# Nanobody substitutions against an HxlR family transcriptional regulator

The target is a DNA-binding HxlR family transcriptional regulator from Sphingomonadaceae.

Target sequence: MAKDEALATAQAILAAKWSMQVLRVLAKGPARFSRIKAAVPAISANILTRRLRSLEEAGIIGLTSLPPPADRLVYVLTPLGEGVRPILLSIEQWASQFPQQATPGSEPANHPQED

Starting nanobody, numbered sequentially along the chain: AVQLQASGGGFVQPGGSLRLSCAASGFTISRATMGWFRQAPGKEREFVSVILVRQGATYYADSVKGRFTISRDNSKNTVYLQMNSLRAEDTATYYCAARGYEDFGSDGYYSYWGQGTQVTVSS

Structure prediction before any mutation:
Amino acid sequence: MAKDEALATAQAILAAKWSMQVLRVLAKGPARFSRIKAAVPAISANILTRRLRSLEEAGIIGLTSLPPPADRLVYVLTPLGEGVRPILLSIEQWASQFPQQATPGSEPANHPQED
Amino acid sequence: AVQLQASGGGFVQPGGSLRLSCAASGFTISRATMGWFRQAPGKEREFVSVILVRQGATYYADSVKGRFTISRDNSKNTVYLQMNSLRAEDTATYYCAARGYEDFGSDGYYSYWGQGTQVTVSS
């Protein structure tokens, strides 16, 4: 039914590589392509383009104007896409409970363990 | 060739209403971002309203919020700006502008601009 299909669509959006990283950028505010690319440096331009198109096809982002300069366009969350904000916040809150050693990249050899 | 034809301007008394139309040819608006802008003599062009046609999402400049409504009719390939409670400061040339779906994946500008339609609000 349409409700099951909608839930599967929402799950697929969150599961697609880079989608949550892109959505996190847009949750902080409207952004041009180049700013999204800079904020997610591991994503290639071709992949970012495909993700943005997929998110637009899902109806959760779009291109719009901001007040001056009038001729420039930015990617934004749509009203439907605004629903992702509490989801992203919940993921961030859950992640804050992970052990500090799980942080990607270089970790200090000695940092406090907590019980 | 892509063309945007803005129409519906005219003279109106303060408090009156006008409906602007922007008919598109040469592309289908169904996935476009469509906007209205205005420019009064001696002033910078300013954003008025935008519709993300596929999603139906709309946004407005603070100065027109609650008085103006942007809408679309995909079957006529046209967007509209319903302007109510008009004021003298709404006097301007109104332009419609568009960016199509194929422009995703880059920093972007409105690719197409109409020639404008004059709106004059005066007693």

None of these binders was made or assayed, so all structures and binding effects are predictions.

Design 1. The substitution L52D puts aspartate in place of a CDR2 leucine that rests against target Gly62, Leu63 and Thr64. It is predicted to be harmful relative to the starting design. No reliable binding geometry emerges; in this sequence context, the nanobody may depend on the leucine's fit to settle against that strand.

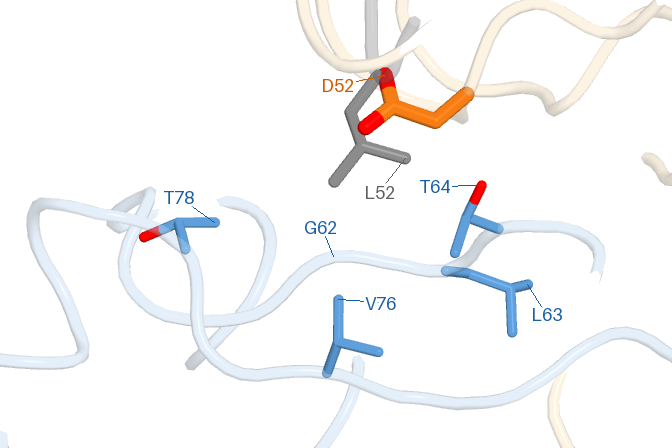
L52D is shown with the old side chain in gray, the new one in orange, and target Gly62, Leu63, Thr64, Val76 and Thr78 in blue. Here and below, any dashes link polar atoms that lie close in one sampled model; a bond that most other predictions lack is treated as absent in the text.

Design 2. D107A trims a CDR3 aspartate that forms a salt bridge with target Arg32 and hydrogen bonds to Ser34 and the backbone of Phe33 and Ser34. The result is a predicted loss. The complex cannot be modelled with confidence, plausibly because alanine offers neither the charge nor the oxygens that this site accepts.

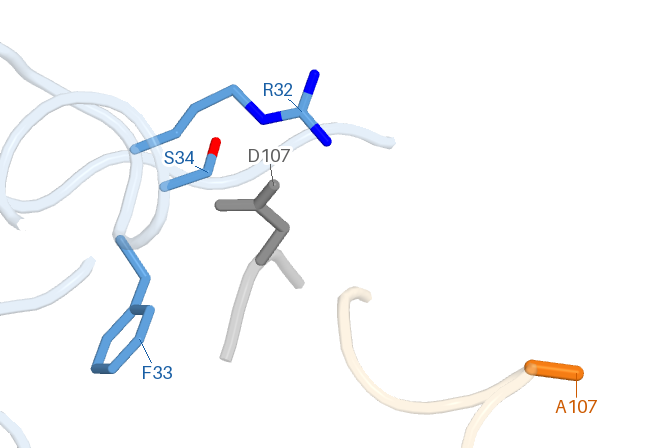
D107A is overlaid on the earlier pose beside target Arg32, Phe33 and Ser34.

Design 3. L52D is combined with Y101P and S106G in CDR3. Binder Leu52 covers target Gly62 through Thr64, binder Tyr101 leans on target Arg53, and binder Ser106 grazes target Phe33 and Tyr75. Together the substitutions are predicted to be harmful. The binding mode is uncertain, and although proline and glycine could reshape the loop, their effects cannot be separated from that of L52D.

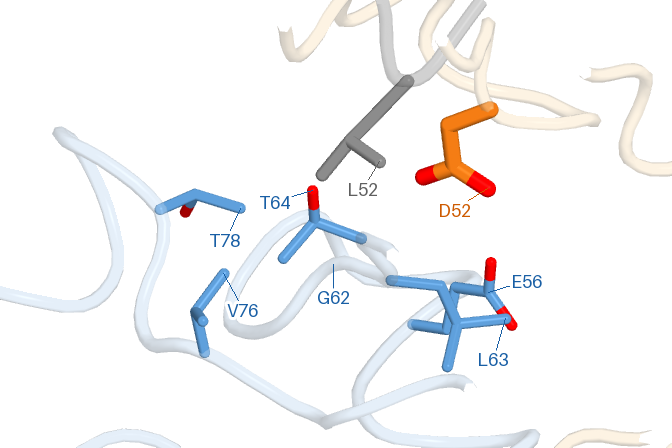
L52D appears with target Glu56, Gly62, Leu63 and Thr64.

Design 4. Q55K changes a CDR2 glutamine that lies against target Thr78 and hydrogen bonds to Glu56 and the backbone of Glu56 and Ile61. A loss is predicted, with no dependable placement of the nanobody. Lysine might seem a natural partner for glutamate, but it probably cannot reproduce the amide's arrangement of hydrogen bonds.

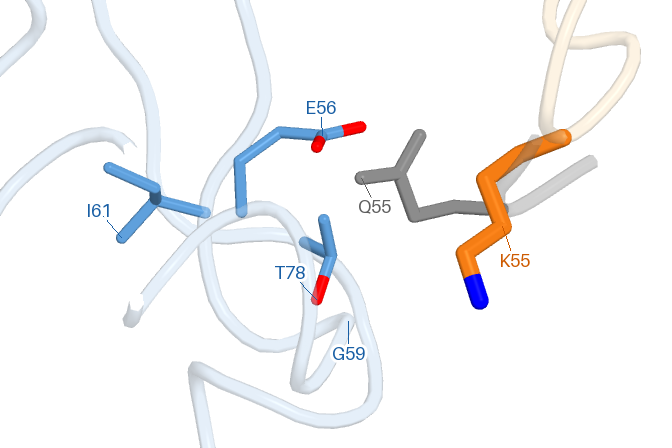
Q55K is drawn with target Glu56, Gly59, Ile61 and Thr78.

Design 5. Y101R exchanges the CDR3 tyrosine lying against target Arg53 for arginine. This is predicted to be harmful. The new contacts are unresolved, but replacing an aromatic ring with a positive charge beside another arginine may introduce repulsion.

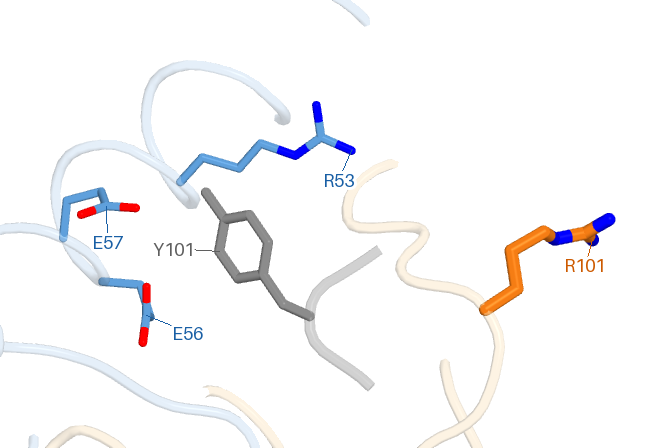
Y101R is superimposed on the earlier pose near target Arg53, Glu56 and Glu57.

Design 6. T33V, Y59F and G105Q alter CDR1, CDR2 and CDR3, respectively. Binder Thr33 hydrogen bonds to the backbone of target Leu63, binder Tyr59 contacts target Thr64, and the backbone of binder Gly105 bonds to target Tyr75. The combination is predicted to be harmless but no better, so the start remains the best design so far. The nanobody shifts: its Val33 meets target Leu63 and Leu73, its Phe59 meets Ser65, and its Gln105 touches Phe33 and hydrogen bonds to Thr49. These contacts may offset losses elsewhere, including the salt bridge from binder Arg31 to target Glu57.

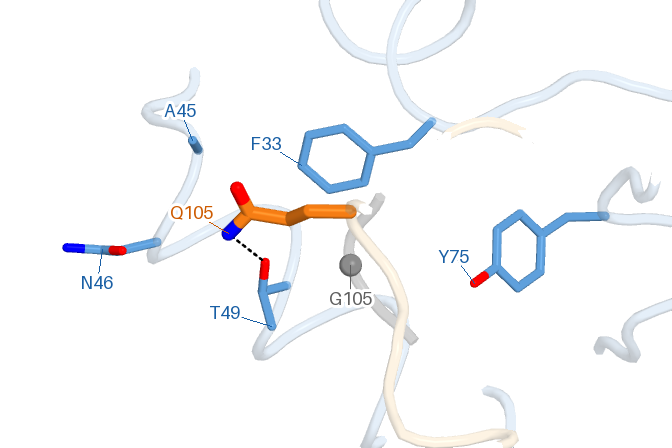
G105Q is shown among target Phe33, Thr49 and Tyr75.

Design 7. L52F puts an aromatic ring where the binder's leucine meets target Gly62, Leu63 and Thr64. The outcome is a predicted loss, without a trustworthy model of the complex. Hydrophobicity alone seems insufficient here, and phenylalanine may be too bulky to lie close to the strand.

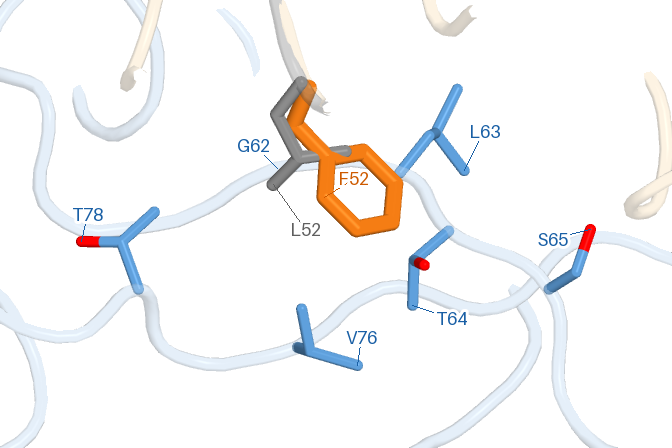
L52F is placed on the earlier pose beside target Gly62, Leu63, Thr64 and Ser65.

Design 8. R54F replaces a CDR2 arginine that forms salt bridges with target Glu56 and Glu57 and hydrogen bonds to their backbone. The substitution is predicted to be harmful. No convincing pose results, probably because phenylalanine can neither complement this acidic helix end nor donate hydrogen bonds to it.

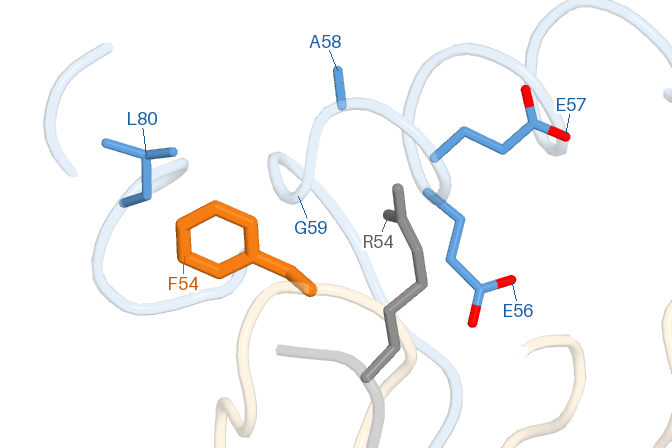
R54F appears beside target Glu56, Glu57, Ala58 and Gly59.

Design 9. V50Q in CDR2 accompanies G108A and Y110L in CDR3. Binder Val50 brushes target Thr64 and Ser65, and binder Gly108 pairs backbone to backbone with target Leu73. Binder Tyr110 nestles against target Ser65, Asp71 and Leu73, hydrogen bonding to Ser65 and, between backbones, to Asp71. The set brings a predicted loss and leaves the interface undefined. Crowding or removal of the tyrosine could contribute, but no substitution is isolated.

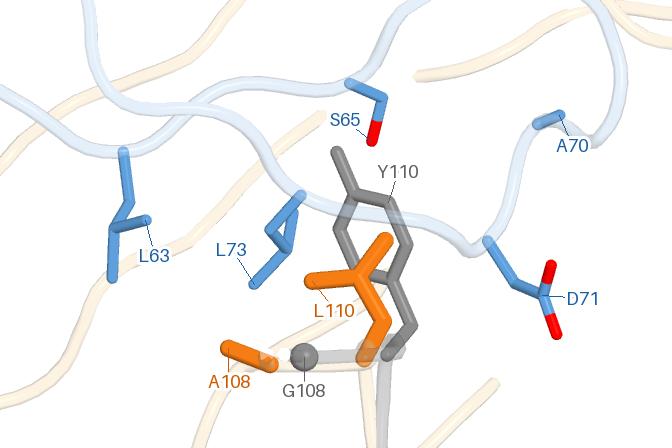
Y110L and G108A are drawn with target Ser65, Asp71 and Leu73.

Design 10. R54Q, Y109L and Y110K change the arginine paired with target Glu56 and Glu57, along with neighbouring CDR3 tyrosines. Binder Tyr109 lies on target Asp71 and Arg72, hydrogen bonding to the latter, while binder Tyr110 engages target Ser65, Asp71 and Leu73. This design is predicted to be harmful. Its contacts cannot be assigned reliably, and the cost could come from lost charge pairing, lost aromatic surface or both.

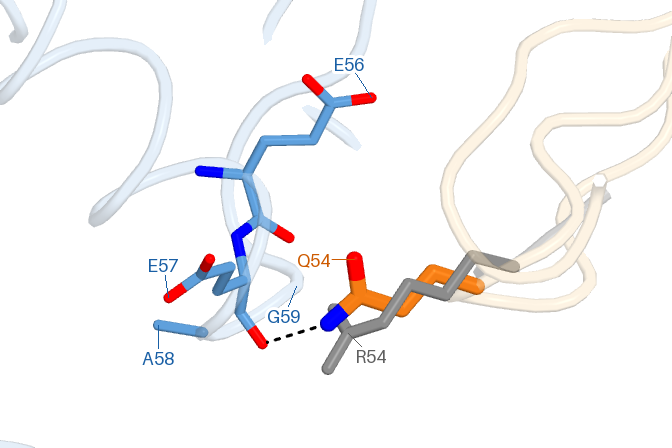
R54Q is shown near target Glu56, Glu57, Ala58 and Gly59.

Design 11. Q55Y introduces tyrosine where the binder's glutamine bonds to target Glu56 and Ile61 and touches Thr78. A predicted loss follows, with no settled binding mode. Taken with Q55K, this suggests that the site prefers a compact amide to a longer or bulkier donor.

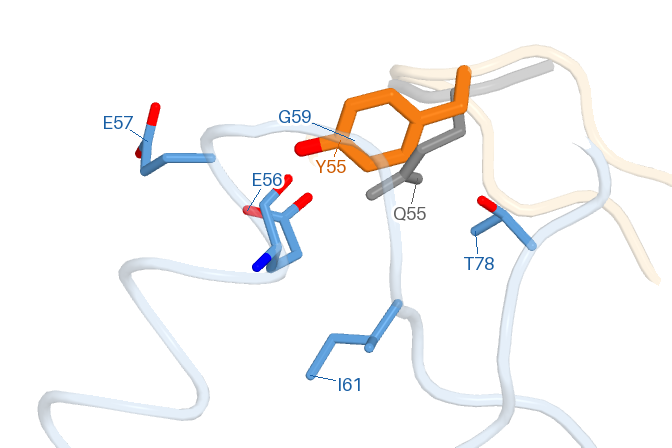
Q55Y is overlaid on the earlier pose with target Glu56, Gly59, Ile61 and Thr78.

Design 12. F104D places aspartate where a CDR3 phenylalanine sits among target Leu52, Arg53, Glu56, Leu63 and Tyr75. It is predicted to be harmful. The bound arrangement is unclear, but a short carboxylate would probably fill this partly hydrophobic site poorly and could repel target Glu56.

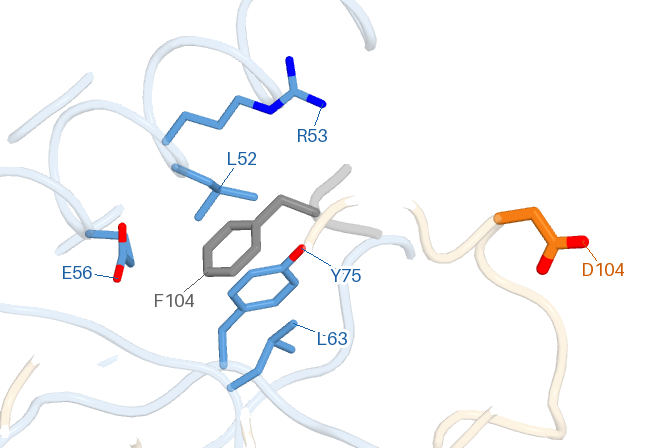
F104D is superimposed on the earlier pose among target Leu52, Arg53, Glu56, Leu63 and Tyr75.

Design 13. S106K lengthens a CDR3 residue that only skims target Phe33 and Tyr75. The substitution is predicted to be helpful, making this the best design so far. The backbone of Lys106 hydrogen bonds to target Tyr75, and that of binder Glu102 now bonds to target Arg53. Binder Phe104 also reaches target Ile61, and binder Asp107 meets target Phe33. Since lysine forms no salt bridge, the benefit may come from better seating of the whole loop.

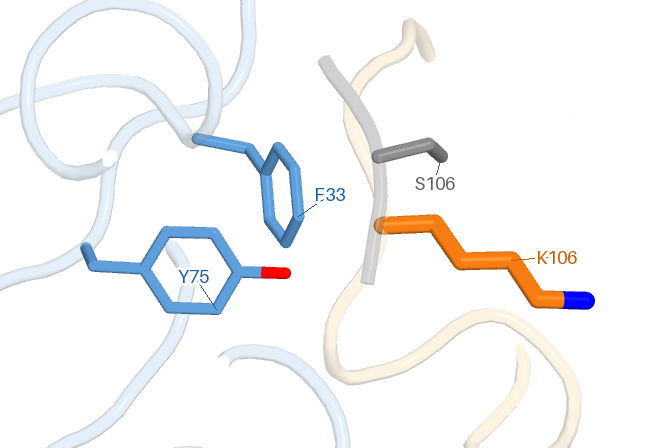
S106K appears with target Phe33 and Tyr75.

Design 14. A57I, Y59T and G100L are added to the design carrying Lys106. In CDR2, Ala57 scarcely reaches target Pro79 and Tyr59 rests on target Thr64, while Gly100 in CDR3 has no consistent target contact. The result is a predicted gain, and all three carry forward. Ile57 lies against target Thr78 and Pro79, Thr59 only grazes Thr64, and Leu100 still lacks a steady partner. Added nonpolar contact or a less flexible CDR3 might help, but the contributions cannot be separated.

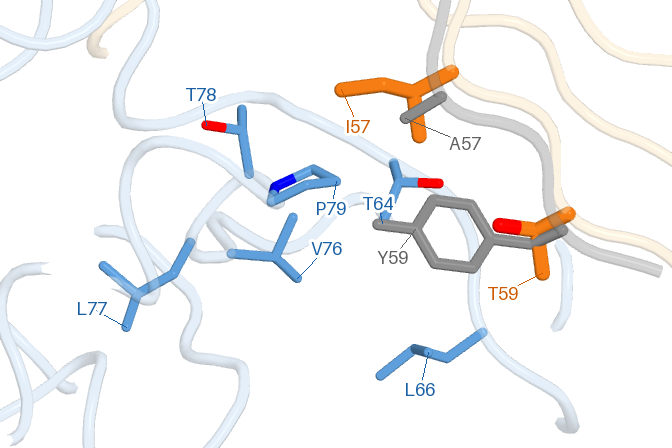
Y59T and A57I are shown with target Thr64, Val76, Thr78 and Pro79.

Design 15. L52D is applied to the best design so far, whose leucine still covers target Gly62, Leu63 and Thr64. Here it is predicted to be helpful and is kept. Asp52 hydrogen bonds to the backbone of target Leu63, while binder Thr33 gives up its bond there. Binder Val50 gains contact with target Thr64, and binder Gln55 with target Thr78 and the Glu56 backbone, though binder Gly108 loses its bond to target Leu73. The contrast with design 1 suggests that the intervening substitutions support the interface enough for a polar contact to replace the leucine's packing.

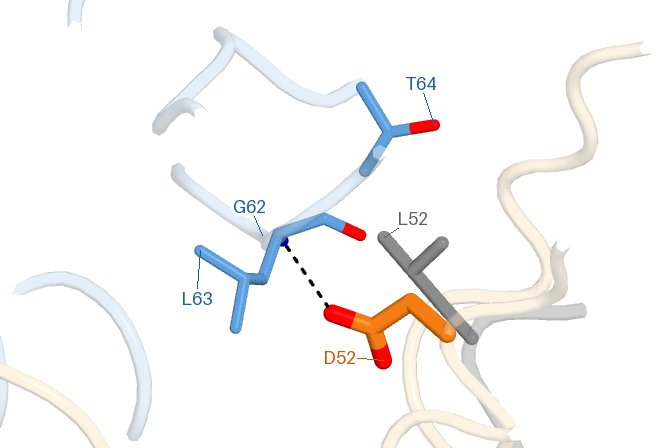
L52D is drawn beside target Gly62, Leu63 and Thr64.

Design 16. R54F is made in this updated sequence, where the arginine forms a salt bridge with target Glu56 and bonds to the backbone of Glu56 and Glu57. The predicted loss is large, and no credible pose remains. The changes elsewhere apparently cannot make up for losing a positively charged donor at the helix end.

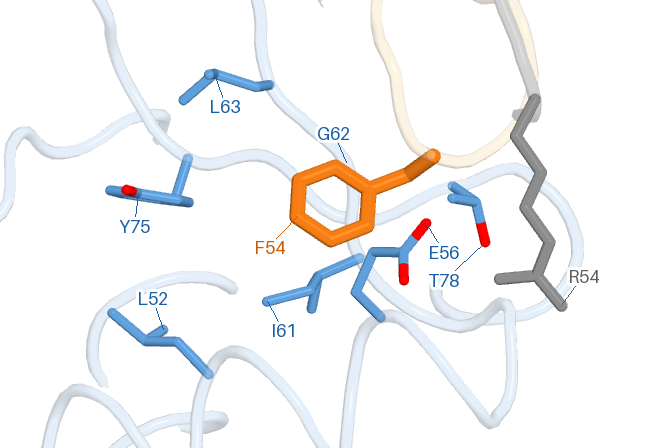
R54F is placed on the earlier pose with target Glu56, Ile61, Gly62 and Thr78.

Design 17. Y109R replaces the CDR3 tyrosine now lying across target Asp71, Arg72 and Leu73. It is predicted to be harmless, with no clear advantage, and is not kept. Arg109 forms a salt bridge with target Asp71, which may roughly repay the lost ring contacts.

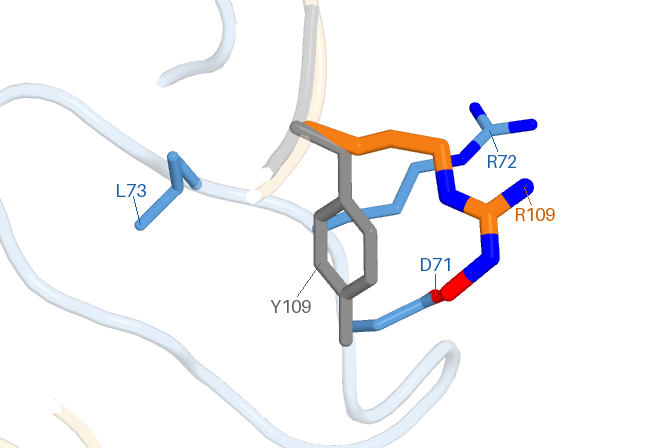
Y109R appears beside target Asp71, Arg72 and Leu73.

Design 18. D52N, F104G and K106G come together. Binder Asp52 bonds to the backbone of target Leu63, and binder Phe104 is surrounded by target Leu52, Arg53, Glu56, Ile61, Gly62, Leu63 and Tyr75. Binder Lys106 bonds through its backbone to target Tyr75 and sits near the similarly charged Arg53. The combination is predicted to be very harmful. Asn52 preserves the Leu63 bond, but Gly104 and Gly106 make only glancing contact with target Arg53 and Phe33, respectively, and binder Arg31 and Arg54 lose salt bridges to target Glu56. Vacating the phenylalanine's site is a plausible cause, consistent with design 12, although the other substitutions may contribute.

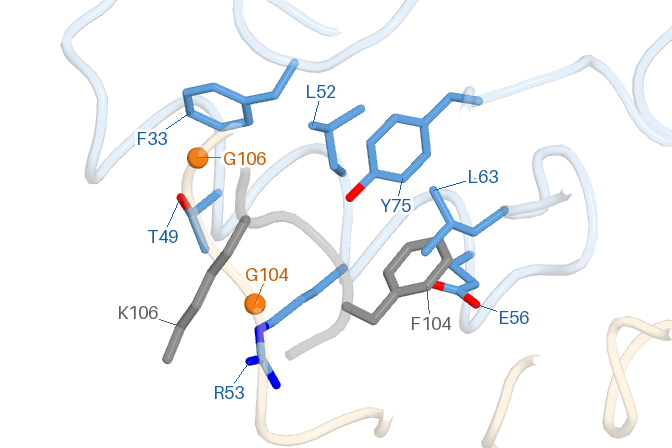
F104G and K106G are shown among target Phe33, Leu52, Arg53, Glu56, Leu63 and Tyr75.

The best design overall is design 15, which carries L52D, A57I, Y59T, G100L and S106K. It represents a large predicted gain over the start, and its interface is modelled with confidence.

Final sequence: AVQLQASGGGFVQPGGSLRLSCAASGFTISRATMGWFRQAPGKEREFVSVIDVRQGITTYADSVKGRFTISRDNSKNTVYLQMNSLRAEDTATYYCAARLYEDFGKDGYYSYWGQGTQVTVSS

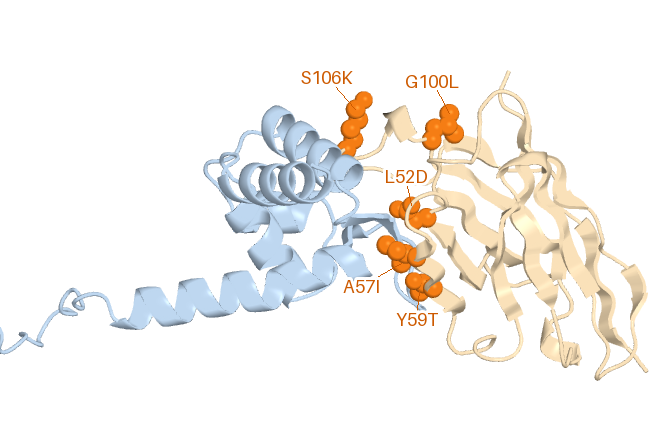
The whole final complex has the target in pale blue and the binder in pale orange, with side chains that differ from the start as orange spheres.

The predictions favor a binder with a large hydrophobic ring at position 104, filling the site between the target helix bearing Leu52 and Arg53 and the strands bearing Leu63 and Tyr75. At the target's acidic helix end, Glu56 and Glu57, they favor arginine at binder position 54 and a glutamine amide at 55, with binder Arg31 adding salt bridges. In CDR3, they prefer tyrosine to arginine at 101, lysine to serine at 106, and aspartate to alanine at 107.

Along the target's strands, binder Ile57 and Thr59 are favored as part of a set with Leu100. Binder position 52 depends on its surroundings: leucine is preferred in the starting sequence, and aspartate once the other retained substitutions are present. Position 109 accepts tyrosine or arginine, while the case for keeping Tyr110 rests on its modelled contacts and on combined substitutions. The predictions argue against shrinking binder Phe104 to a small or acidic residue, removing the charged donor at 54, lysine at 55, and aromatic rings at 52, 54 or 55.